The target is an Hpt domain-containing protein from Breoghania sp.

Target sequence: MSQTEQATWNDLYETLRAKYLKAMPERLETLEAMLREIEHCEDPGLLREDLTFHAHKIVGSGKTYGFDAISAQARRLEDALRDFSLTLDEATRPAGALIKECRKVISSGPTG

Starting nanobody, numbered sequentially rather than by an antibody scheme: EVQLVESGGGLVQAGGSLRLSCVASGIDIDNYYLAWYRQPPGNERDWVATIMRHMPHYADSVKGRFTVSRDNAKNTLYLQMNSLEPEDTATYYCWDEDENIWGQGTLVTVSS

All structures and binding effects described here are computed predictions, not laboratory measurements.

## Candidate 1: M52K

Problem: The binder's M52, in CDR2, packs against the target's T30, M34 and D50. What does the replacement M52K do?

Solution: It is predicted to impair binding greatly, and the model cannot place the binder with confidence. A charge is probably costly to bury beside the target's M34, even with D50 nearby. The starting design stays.

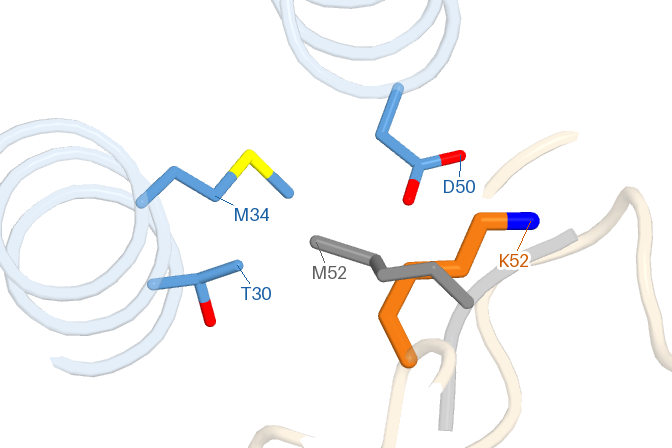
M52K beside the target's T30, M34 and D50, with the old side chain gray, the new one orange and target residues blue. Here and below, any dashes link polar atoms that lie close in one sampled model; the text follows the consensus of the predictions, so the two can differ.

## Candidate 2: W95F and N100E

Problem: In CDR3, W95 rests on the target's E26, while N100 touches K19 and A23 and hydrogen-bonds to K19's backbone. How do W95F and N100E fare together?

Solution: Predicted binding is about the same, and neither is kept. F95 still meets the target's E26. E100 gains contact with Y20 and a salt bridge to R27 but loses the backbone bond, perhaps an even trade.

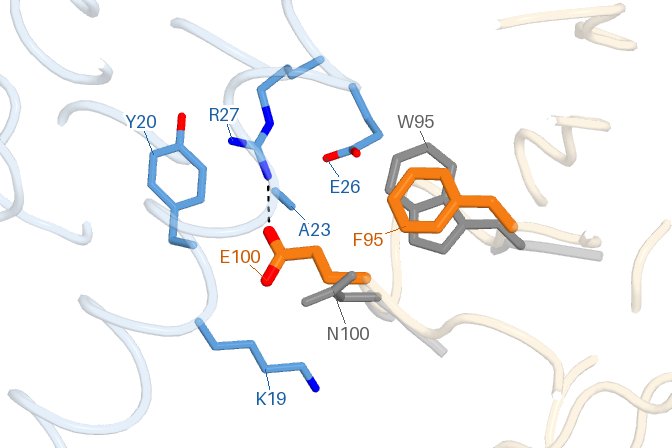
W95F and N100E with the target's K19, Y20, A23, E26 and R27.

## Candidate 3: H54N

Problem: The binder's H54, in CDR2, lies against the target's L46, E49 and D50, hydrogen-bonding to E49 and, through its own backbone, to D50. What follows from H54N?

Solution: Predicted binding barely changes, so histidine stays. Asparagine packs less but keeps both bonds and adds another to the target's D50, suggesting that a ring is unnecessary here.

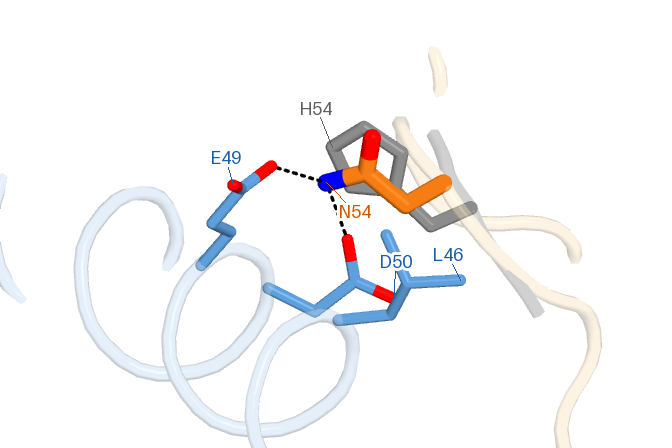
H54N near the target's L46, E49 and D50.

## Candidate 4: R53L and N100D

Problem: CDR2's R53 leans on the target's F53, and the binder's N100 sits against K19 and A23. What happens with R53L and N100D?

Solution: The pair is predicted to improve binding, giving a new best design so far. L53 still packs on the target's F53, and its backbone bonds to D50; D100 touches only K19. Leucine may suit the aromatic ring, and aspartate the nearby positive charge, but their effects cannot be separated.

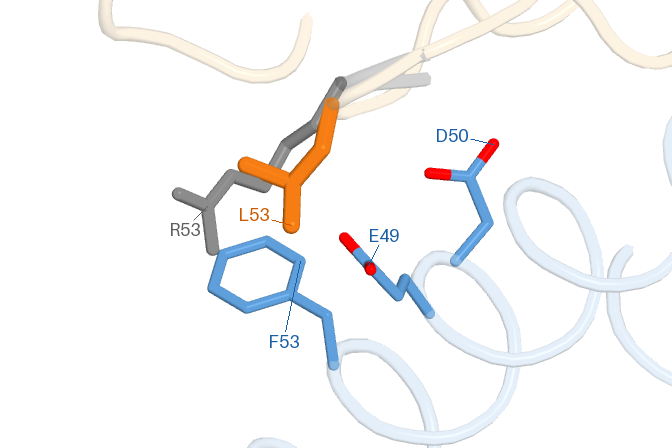
R53L beside the target's E49, D50 and F53.

## Candidate 5: H57L

Problem: The binder's H57, in CDR2, contacts the target's M34 and E37 and hydrogen-bonds to E37 and D50. How does H57L compare?

Solution: This is a far better predicted binder, and the replacement is carried forward. L57 covers the target's A33, M34 and E37, and the pose shifts, bringing the binder's Y33 onto M34 too. Nonpolar packing on this stretch of helix seems worth more than histidine's hydrogen bonds.

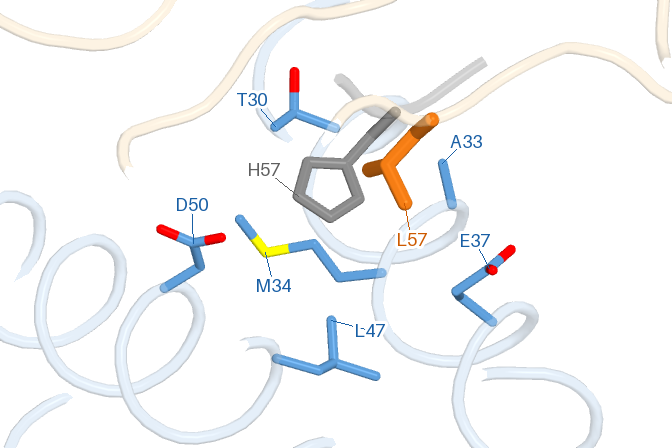
H57L among the target's T30, A33, M34, E37, L47 and D50.

## Candidate 6: Y33Q and M52W

Problem: CDR1's Y33 touches the target's M34, F53 and H54 and bonds to D50's backbone; the binder's M52 meets M34 and D50. What comes of Y33Q with M52W?

Solution: The candidate is a much poorer predicted binder and is dropped. Q33 hydrogen-bonds to the target's H54, and W52 spreads over T30, L31, M34, D50 and H54. The binder's E97 loses its contacts with T30 and H54, possibly through crowding, though either replacement could be responsible.

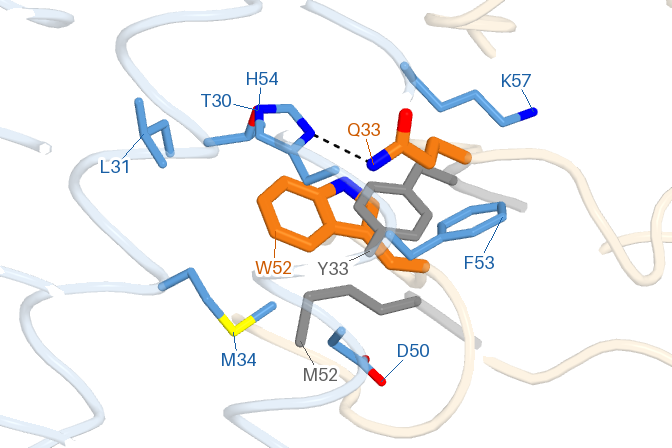
Y33Q and M52W with the target's T30, L31, M34, D50, F53, H54 and K57.

## Candidate 7: H54K and D100N

Problem: The binder's H54 hydrogen-bonds to the target's E49 and D50, while D100 touches K19 and bonds to it through its own backbone. Do H54K and D100N change anything?

Solution: Predicted binding holds level, and neither is adopted. K54 forms a salt bridge with the target's E49, and N100 bonds to K19's backbone and touches A23. Both positions may tolerate several polar residues, or the effects may cancel.

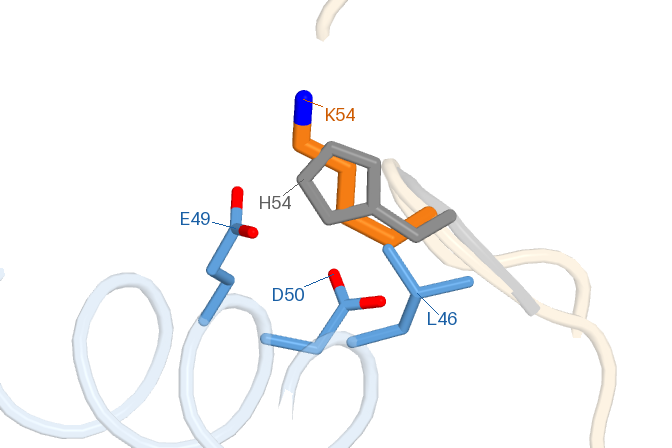
H54K next to the target's L46, E49 and D50.

## Candidate 8: L53D and D100S

Problem: The binder's L53 packs on the target's F53, with a backbone bond to D50, and D100 contacts K19. What is the effect of L53D with D100S?

Solution: Together they are predicted to impair binding severely, leaving no reliable pose, and are discarded. Aspartate at 53 would put a negative charge near the target's E49 and D50, a plausible cause, although D100S may contribute.

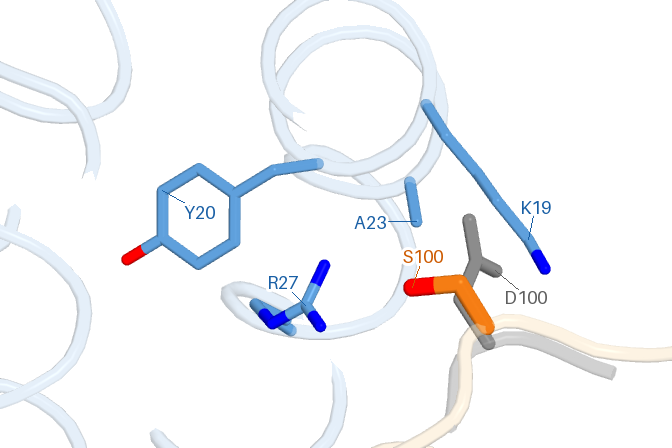
D100S, laid onto the earlier design's pose, with the target's K19, Y20, A23 and R27.

## Candidate 9: Y33F

Problem: The binder's Y33 lies on the target's M34, F53 and H54 and hydrogen-bonds to D50's backbone. What does removing its hydroxyl, with Y33F, do?

Solution: The replacement is predicted to improve binding and joins the best design so far. F33 contacts the target's T30, M34, D50, H54 and K57, while the binder's D100 gains a salt bridge to R27 and a bond to Y20's backbone. The hydroxyl may have constrained how the binder settles.

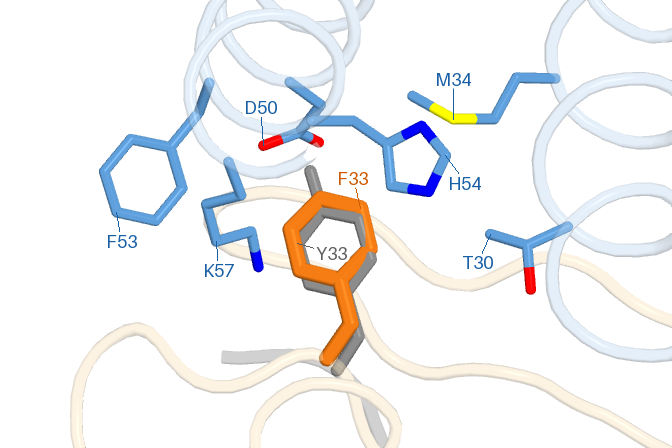
Y33F amid the target's T30, M34, D50, F53, H54 and K57.

## Candidate 10: L57I and E97D

Problem: The binder's L57 covers the target's A33, M34 and E37. CDR3's E97 packs on R27 and T30 and hydrogen-bonds to the target's T30 and H54. How do L57I and E97D perform?

Solution: They make a poorer predicted binder and are not kept. I57 retains leucine's partners. D97 forms a salt bridge with the target's R27 but loses T30 and H54, so the shorter acid is the likelier cause.

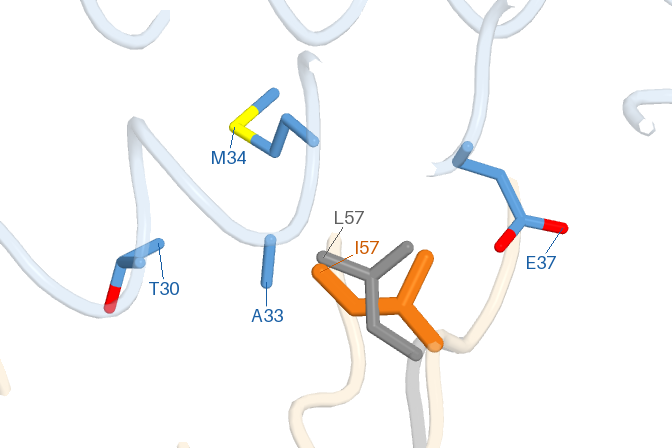
L57I against the target's T30, A33, M34 and E37.

## Candidate 11: F33A

Problem: The binder's F33 touches the target's T30, M34, D50, H54 and K57. What happens when F33A removes the ring?

Solution: Predicted binding is essentially unchanged, and phenylalanine stays. Alanine makes no lasting contact, but the binder's Y32, M52 and M55 pick up the target's K57, T30 and D50, respectively, and may compensate. The earlier gain thus probably owes more to losing the hydroxyl than to the ring's packing.

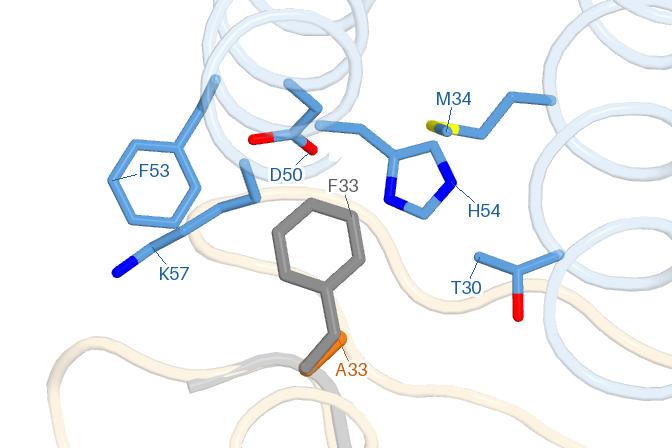
F33A with the target's T30, M34, D50, F53, H54 and K57.

## Candidate 12: E97T

Problem: The binder's E97 rests on the target's R27 and links T30 and H54 by hydrogen bonds. How does E97T fare?

Solution: Threonine is predicted to impair binding sharply and is rejected. It touches the target's E26 and hydrogen-bonds to R27, but appears too short to link T30 and H54. It also lacks a charge to complement R27.

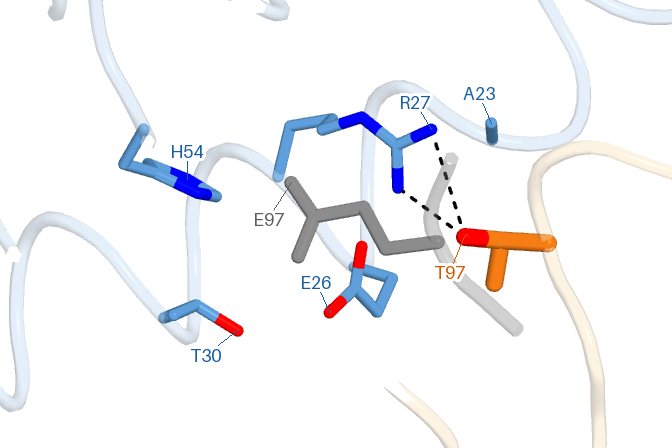
E97T near the target's A23, E26, R27, T30 and H54.

## Candidate 13: E97D

Problem: With the binder's L57 left in place, what does E97D do to a position that contacts the target's R27, T30 and H54?

Solution: The result is a poorer predicted binder, so glutamate remains. D97 pairs with the target's R27 but again misses T30 and H54, and the binder's D100 loses its bonds to K19 and Y20. This replacement alone can account for candidate 10, and suggests that length matters alongside charge.

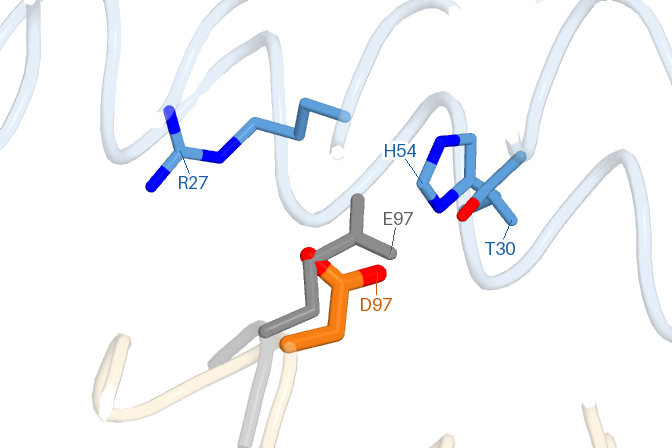
E97D with the target's R27, T30 and H54.

## Candidate 14: E97K and D100Y

Problem: The binder's E97 bonds to the target's T30 and H54; D100 bonds to K19 and Y20 and forms a salt bridge with R27. What do E97K and D100Y bring?

Solution: This much poorer predicted binder is set aside. K97 touches only the target's H54, while Y100 packs on K19, Y20 and A23 and hydrogen-bonds to R27. Removing both acids near that arginine probably hurts, though the share of each is unknown.

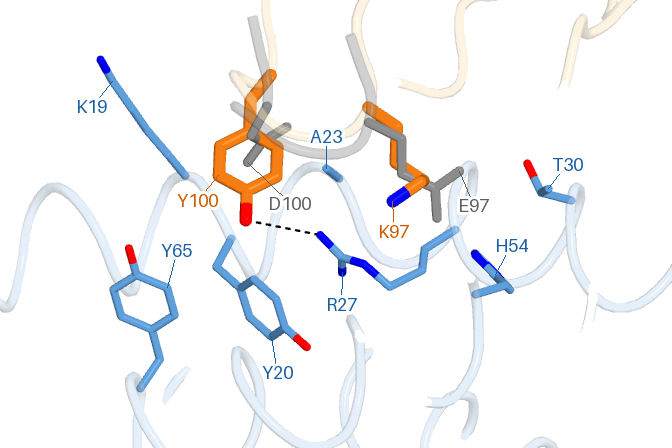
E97K and D100Y with the target's K19, Y20, A23, R27, T30, H54 and Y65.

## Candidate 15: E97R

Problem: The binder's E97 lies against the target's R27 and bonds to T30 and H54. What is the outcome of E97R?

Solution: Arginine is predicted to impair binding heavily and is not retained. It forms a salt bridge with the target's E26 and bonds to H54, but loses T30 and sits close to R27, where repulsion likely outweighs the new pairing.

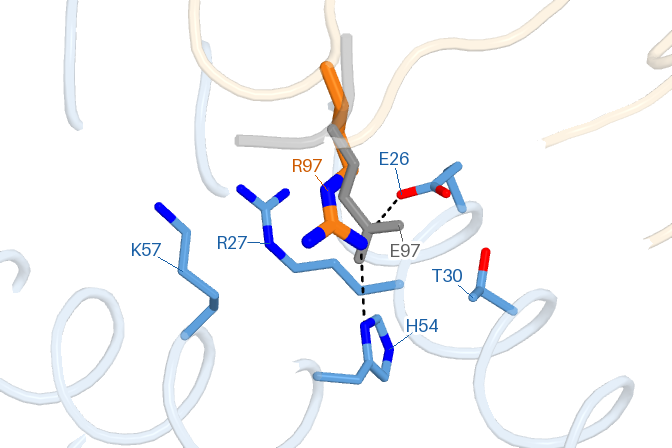
E97R among the target's E26, R27, T30, H54 and K57.

## Candidate 16: M55S and E97Y

Problem: CDR2's M55 packs on the target's E37, C41 and L47, with a backbone bond to D50, and the binder's E97 contacts R27, T30 and H54. How do M55S and E97Y compare?

Solution: The pair yields a poorer predicted binder, and neither is kept. S55 adds a bond to the target's D50 but gives up methionine's packing. Y97 reaches the target's R27, T30, H54 and K57, yet has no charge and no bond to T30. Either loss could explain the result.

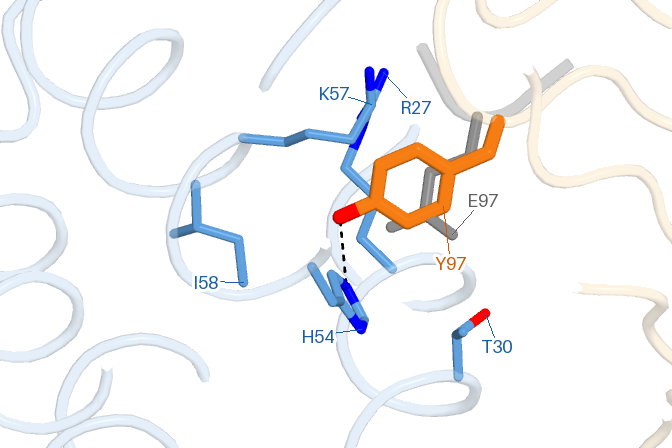
E97Y beside the target's R27, T30, H54, K57 and I58.

## What the target wants

The best design overall is candidate 9, a far better predicted binder than the start, carrying Y33F, R53L, H57L and N100D.

Final sequence: EVQLVESGGGLVQAGGSLRLSCVASGIDIDNYFLAWYRQPPGNERDWVATIMLHMPLYADSVKGRFTVSRDNAKNTLYLQMNSLEPEDTATYYCWDEDEDIWGQGTLVTVSS

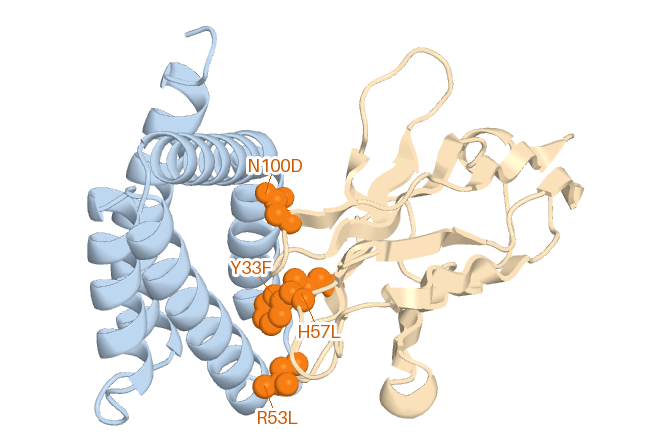
The final complex, with the target pale blue, the binder pale orange and side chains that differ from the start as orange spheres.

The predictions favor nonpolar CDR2 side chains around the target's A33, M34 and L47: methionine at binder position 52, leucine at 57 and, less certainly, methionine at 55. Leucine at 53 appears to suit the target's F53. The backbones of binder residues 53 to 55 bond to D50, while position 54 accepts histidine or asparagine, and perhaps lysine, facing E49. At binder position 33, phenylalanine is favored over tyrosine, and alanine does about as well.

In CDR3, the predictions favor glutamate at 97, long enough to link the target's T30 and H54 and opposite in charge to R27. The binder's D98 pairs with K57 and D100 with R27, though position 100 seems more forgiving.

They argue against lysine at binder position 52 and a shorter or positive side chain at 97. Tryptophan at 52 and aspartate at 53 are also suspect, although each appears only alongside another replacement.